# Reshaping a minibinder for a DUF2188 protein

The target is a DUF2188 domain-containing protein from Pseudomonadales, possibly just one domain of it: METYHITREANRWLLREEGDPRVLIETASREAALEQARDYMKLRTATVKVHGSDGEVEEERHYPQEQNPRATGG

The starting minibinder has 77 residues: SYYLNLKDSEEIIAKRKGFTFEIKIGEDEDGYKVIEVRVIGRKISEEAKKAAREYLSEYLKEKGEDIRDYEIIFKAN

Co-folded model of the target and the binder:
């Protein structure tokens, strides 16, 4: 399981894997970053830590490897 | 961030190992199974997350559900 971070830099919102400087997603808003991160994580078991303006983690999102939008016929 | 709008959500106030959690369990507008855990009055720590997962695993097991089917969102108060 891998850990990722969403941070704000110069009015952009960036997704990076922990320990890796490569920017995986870059968006204009926090909401867009979270939407795109969810899509990126659909086939992964991952944790995304979302940082606030003070650098503290405001949210953590834990994604299963694959998520069915509806659990019908359960 | 898209806002979580849980359909038919279940809301729980839970206490475990000195933590208090406000928990919402349901489906978001896109049909994903989601659990939102707000850690009341404290930061999101490894200890808080472990306590919340222990509570949720027990709770969901009693209802015949699996915590692993859910996206889990931890929020600080």
């Amino acid at each position: 399981m891998e850990t990722y971070h969403i941070t704000r830099e110069a009015n952009r919102w960036l997704l990076r894997e922990e320990g890796d400087p490569r920017v995986l997603i870059e968006t204009a808003s926090r909401e867009a970053a979270l939407e795109q991160a969810r899509d990126y994580m659909k086939l992964r078991t991952a944790t995304v830590k979302v940082h606030g303006s003070d650098g503290e983690v405001e949210e953590e999102r834990h994604y299963p490897q694959e998520q069915n939008p509806r659990a019908t016929g359960g | 961030s898209y806002y979580l709008n849980l359909k038919d959500s279940e809301e729980i106030i839970a206490k475990r190992k000195g933590f208090t959690f406000e928990i919402k369990i349901g489906e978001d507008e896109d049909g994903y199974k989601v659990i939102e855990v707000r850690v009341i009055g404290r930061k999101i720590s490894e200890e808080a997350k472990k306590a919340a997962r222990e509570y949720l695993s027990e709770y969901l097991k009693e209802k015949g559900e699996d915590i692993r089917d859910y996206e889990i969102i931890f929020k600080a108060n």

The site centers on an acidic target strand, E58 through Y63, with helix residues R38 and K42 nearby. The binder lays its fourth strand alongside, so that its I72, F74 and A76 form backbone hydrogen bonds with target H62, E60 and E58. All structures and binding effects here come from computation, not measurement.

Each trial makes replacements in the template, meaning the best binder so far.

## Trial 1: position 70

With Y to T at position 70, predicted affinity improves. Both side chains only graze target H62 and P64 from a loop. Elsewhere, binder D30 gains a salt bridge to target K42, and binder D28 takes over from Y32 in resting against target R38, so the benefit may be indirect. T70 joins the template.

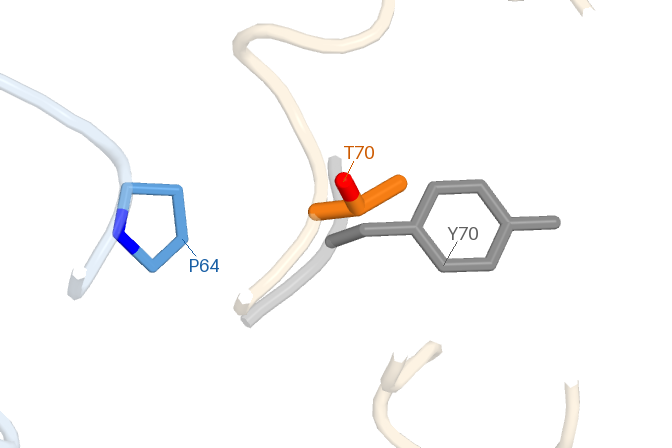
Y to T at position 70 near target P64, with the old side chain gray, the new one orange and target residues blue. Here and below, any dashes link polar atoms that lie close in one sampled model; the text counts only contacts that most of the models share.

## Trial 2: position 44

The model reports impaired binding for I to L at position 44. Isoleucine in this loop nestles against target E59 and E60, whereas leucine only brushes E60. Binder K43 and R53 also lose their links to target E56 and H62, suggesting that the branching of this side chain helps seat the binder.

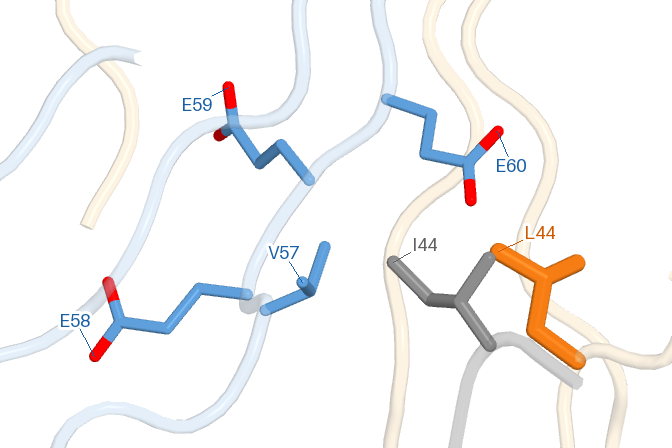
I to L at position 44, beside target V57 through E60.

## Trial 3: positions 71 and 72

The variant with E to Q at position 71 and I to Q at position 72 is predicted to bind more weakly than the template. Q72 preserves the strand's backbone bond to target H62, but neutral Q71 gives up the salt bridge to target R38, and binder F74 loses its packing against target E60. Either replacement could be responsible.

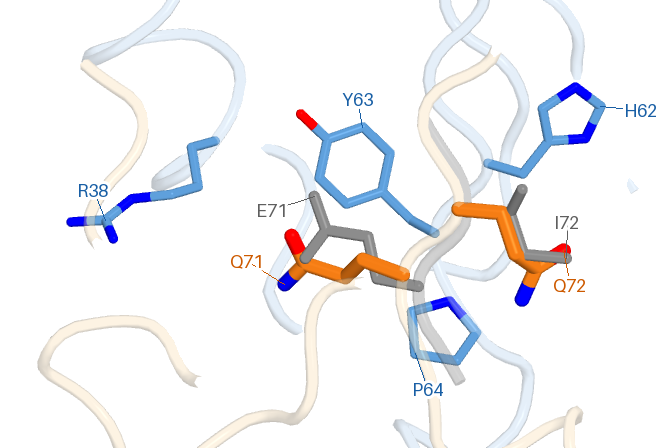
E to Q at position 71 and I to Q at position 72, with target R38, H62, Y63 and P64.

## Trial 4: position 73

After I to Y at position 73, predicted affinity falls sharply. Isoleucine sits mid-strand against target R61, and with tyrosine the model cannot place the binder reliably. A rigid ring may fit poorly here.

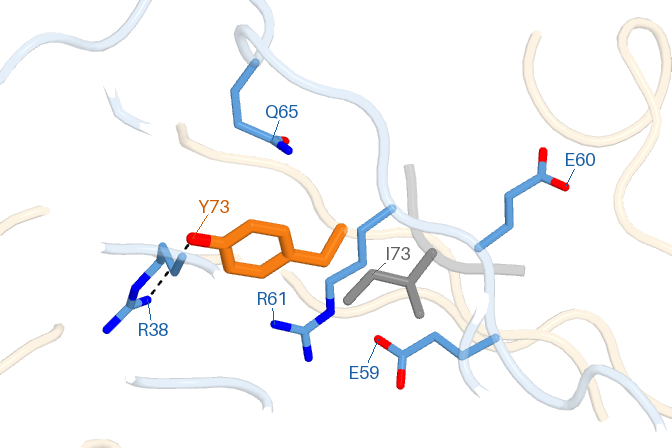
I to Y at position 73, near target R38, R61 and Q65.

## Trial 5: positions 53 and 75

For R to I at position 53 and K to L at position 75, the model gives greatly impaired binding. In the template, helix residue R53 hydrogen-bonds to target H62, and strand residue K75 lies along target E59. The hydrophobic newcomers may suit these polar partners badly, but there is no trustworthy pose to check.

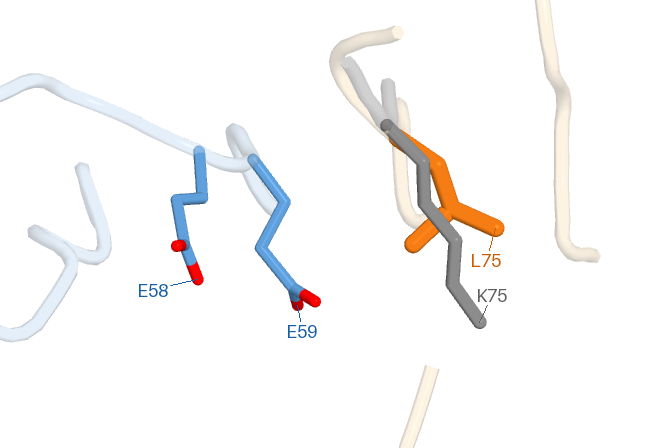
K to L at position 75, beside target E58 and E59.

## Trial 6: position 75

The variant with K to S at position 75 has weaker computed binding than the template. Serine hardly reaches target E58 and E59. Lysine's length, and perhaps its positive charge, probably serves this acidic patch better.

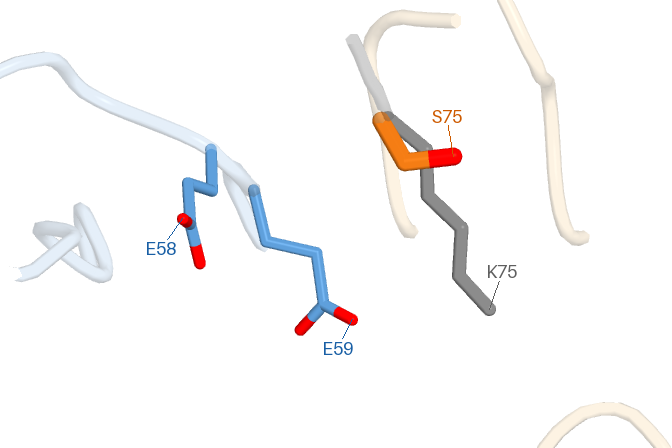
K to S at position 75, beside target E58 and E59.

## Trial 7: position 73

With I to E at position 73, expected affinity worsens greatly. Glutamate might seem a natural partner for target R61, which isoleucine touches, yet no dependable pose emerges. Opposite charge is apparently not enough.

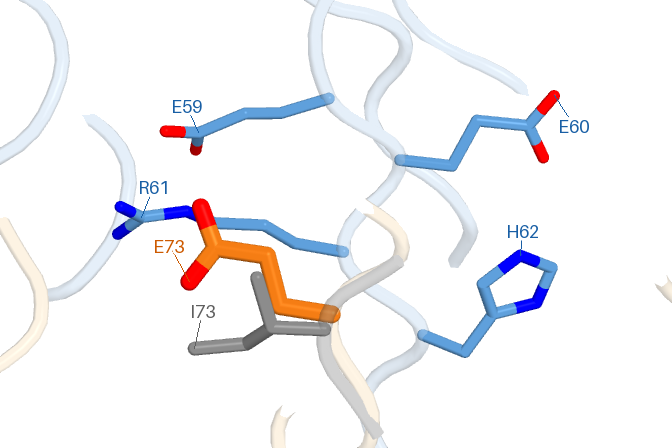
I to E at position 73, laid onto the earlier pose beside target E59 through H62.

## Trial 8: position 71

Modelled binding is about unaltered for E to Y at position 71. Tyrosine still leans on target Y63, while target R38 loses both this salt bridge and its packing with binder D28. Aromatic contact may make up the difference. The template keeps E71.

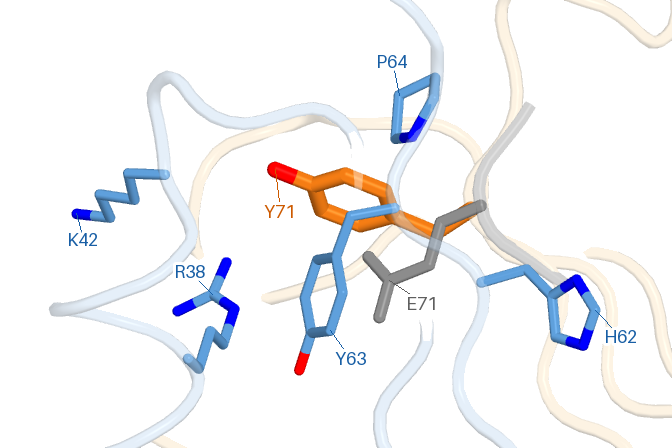
E to Y at position 71, near target R38, K42 and Y63.

## Trial 9: position 73

The variant with I to D at position 73 is predicted to bind far more weakly than the template. As with glutamate, the binder's placement becomes uncertain, suggesting that an acid cannot stand in for isoleucine against target R61.

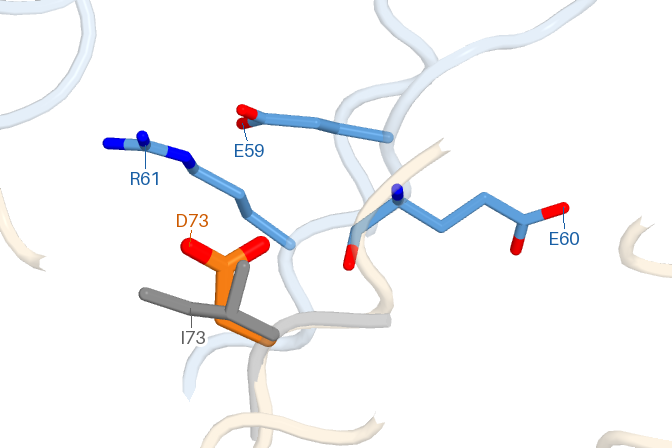
I to D at position 73, laid onto the earlier pose beside target E59, E60 and R61.

## Trial 10: position 74

After F to Y at position 74, predicted affinity holds roughly steady. Either ring lies against target E60 and H62, and the strand's backbone bond survives, though binder R53 loses its hydrogen bond to target H62. The hydroxyl brings no evident benefit, and F74 stays.

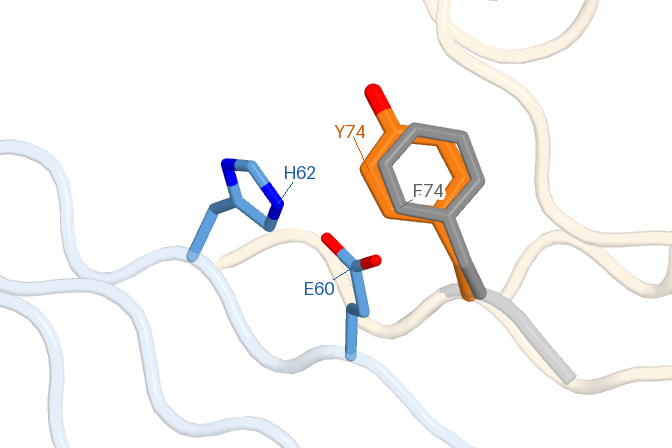
F to Y at position 74, with target E60 and H62.

## Trial 11: positions 30 and 73

The model returns improved binding for D to E at position 30 with I to R at position 73. Loop residue E30 keeps the salt bridge to target K42, and R73 still rests against target R61, perhaps through its flexible hydrocarbon stem. Both also approach like charges on the target: D39 for the glutamate, R38 and R61 for the arginine. The contacts do not explain the gain. Both replacements enter the template.

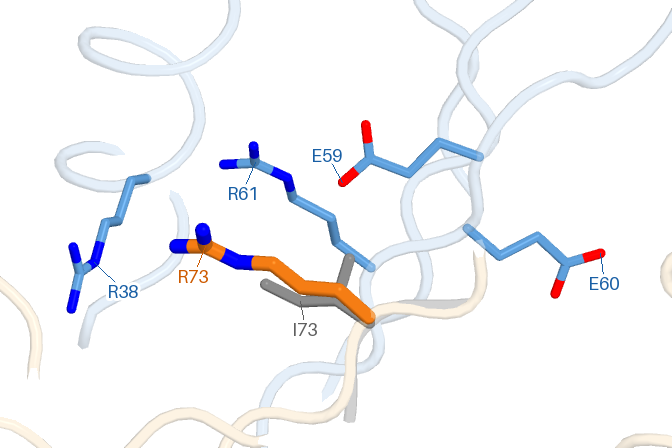
I to R at position 73, with target R38 and E59 through R61.

## Trial 12: positions 44 and 73

The variant combining I to L at position 44 and R to I at position 73 has far weaker predicted binding than the template. I73 still meets target R61, but L44 lets go of target E59 and E60. Binder R53 loses its hydrogen bond, and binder E46 nears target E60, a possible repulsion. This trial alone cannot apportion the loss.

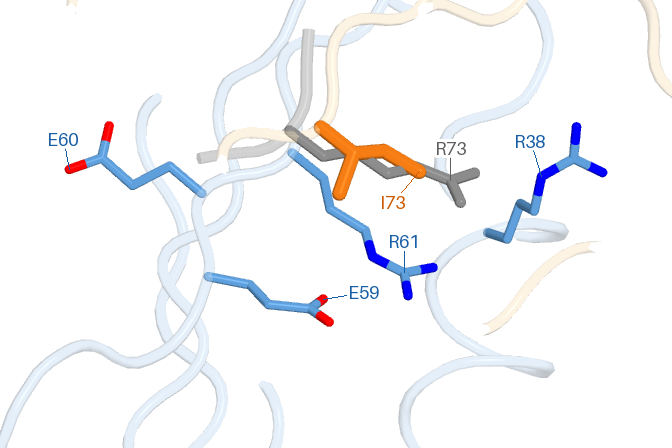
R to I at position 73, with target R38 and E59 through R61.

## Trial 13: position 44

With I to L at position 44 alone, computed affinity drops steeply. Leucine makes no lasting target contact, and the pose shifts. This replacement is therefore enough for a large loss even with R73 in place.

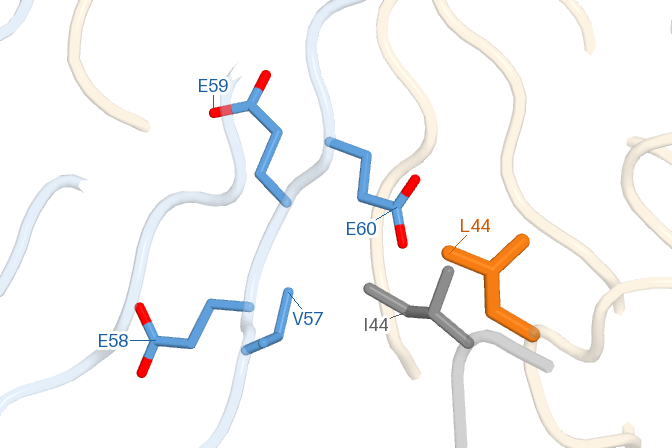
I to L at position 44, near target V57 through E60.

## Trial 14: position 39

The model predicts improved binding for V to I at position 39. Neither residue, in the binder's third strand, steadily touches the target. However, binder E27 and G31 now engage target R70, the latter through a backbone hydrogen bond, and binder D69 meets target N68. The larger side chain may adjust the binder's own packing. I39 is carried forward.

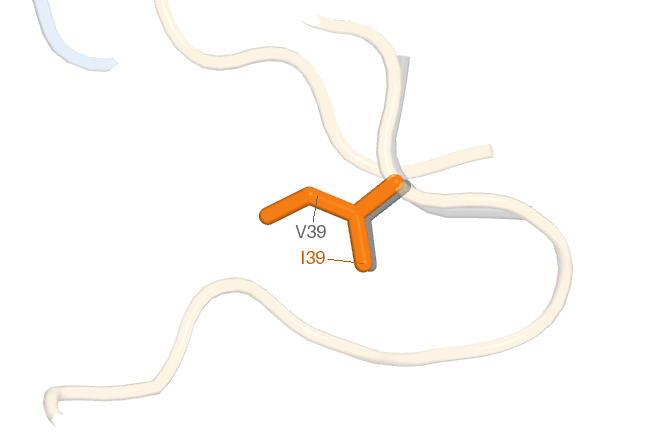
V to I at position 39, with no target residue close enough to draw.

## Trial 15: positions 2 and 71

The variant with Y to K at position 2 and E to T at position 71 is expected to bind much more weakly than the template. Beforehand, loop residue Y2 touches target L34 and E35, and E71 touches target Y63. Afterward the pose is too uncertain to show which change matters.

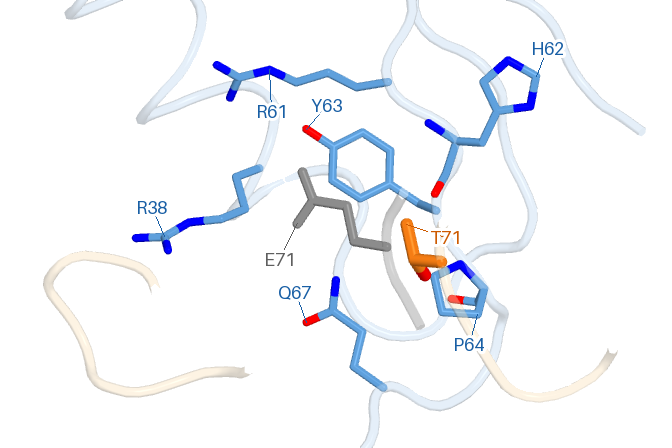
E to T at position 71, laid onto the earlier pose near target R38, Y63 and P64.

## Trial 16: position 74

With F to Y at position 74 on the current template, predicted affinity worsens. Local contacts persist, but binder E27 and G31 lose target R70, and binder Y32 loses target Q67. The R70 contacts were absent in trial 10, which may be why the same replacement was tolerated there.

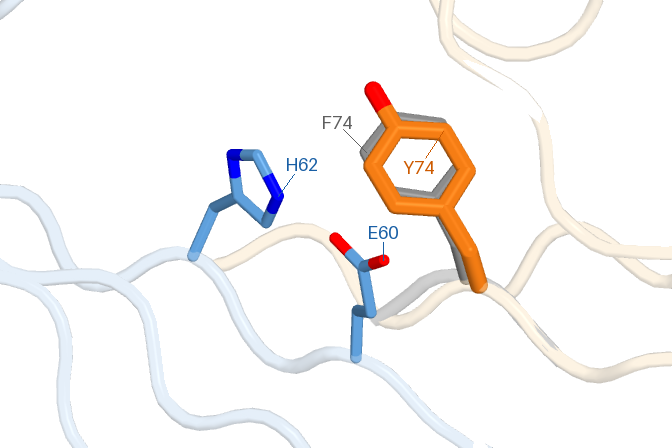
F to Y at position 74, beside target E60 and H62.

## Trial 17: positions 2 and 33

For Y to N at position 2 and K to L at position 33, modelled binding improves. N2 gives up target L34 and E35, and third-strand L33 drops a glancing contact with target N68. Meanwhile, binder E71 settles against target R38, and binder E30 no longer sits close to target D39. These indirect shifts may help, though neither replacement can be credited alone. Both join the template.

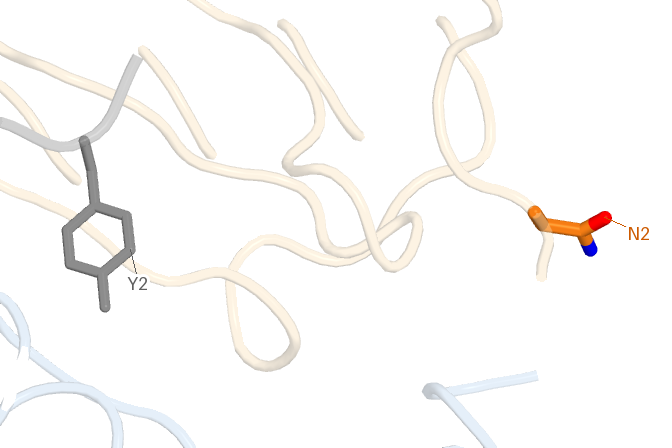
Y to N at position 2, with the old binder laid onto the new pose and no target residue close enough to draw.

## Trial 18: position 44

The variant with I to L at position 44 is predicted to bind more weakly than this template too. Leucine retains target E59 but loses E60, which binder E46 again approaches. Isoleucine's shape still seems the better fit.

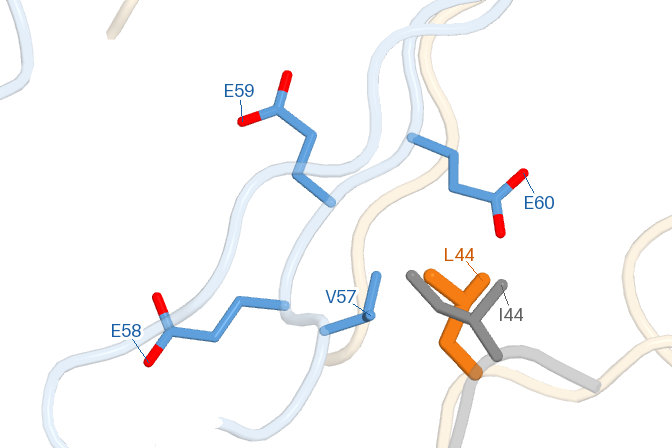
I to L at position 44, alongside target V57 through E60.

## Trial 19: position 16

After R to A at position 16, predicted affinity is about the same. This first-strand position has no stable target contact with either side chain, which probably explains the indifference. The template keeps R16.

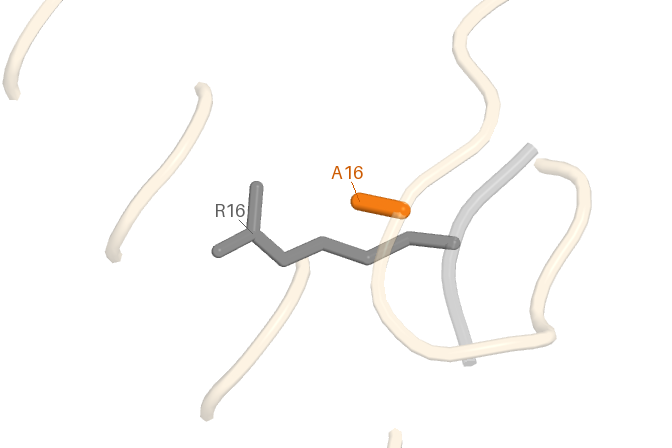
R to A at position 16, with no target residue close enough to draw.

## What this target wants

The best design overall comes from trial 17: SNYLNLKDSEEIIAKRKGFTFEIKIGEDEEGYLVIEVRIIGRKISEEAKKAAREYLSEYLKEKGEDIRDTEIRFKAN

It differs from the start by N2, E30, L33, I39, T70 and R73, and its predicted binding is far better, with a confidently modelled interface.

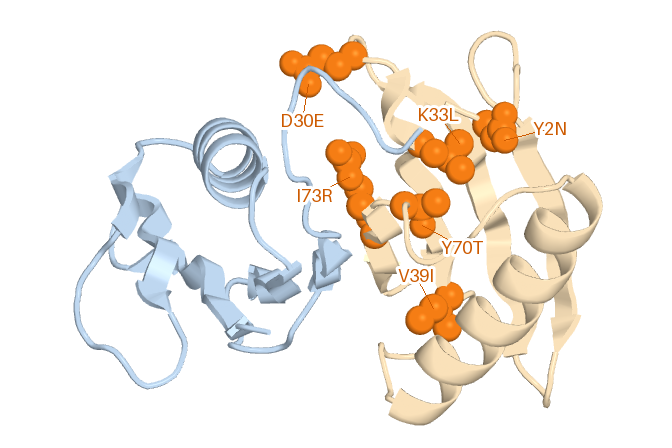
The final complex, with the target pale blue, the binder pale orange and side chains that differ from the start as orange spheres.

The predictions favor a binder strand paired with the target's through positions 72, 74 and 76, carrying phenylalanine at 74 and a long lysine at 75. Isoleucine at 44 suits target E59 and E60. Complementary charges surround this core: binder K43 and K49 meet target E56 and E60, while binder D28, E30 and E71 meet target R38 and K42, although tyrosine is tolerated at 71. Binder R53 adds a hydrogen bond to target H62.

At position 73, the predictions accept arginine or isoleucine against target R61 and strongly disfavor tyrosine and both acids. They also argue against leucine at 44, serine at 75 and, depending on the template, tyrosine at 74. Finally, they can reward changes outside the contact surface, as with isoleucine at 39, so the residues behind the interface deserve attention too.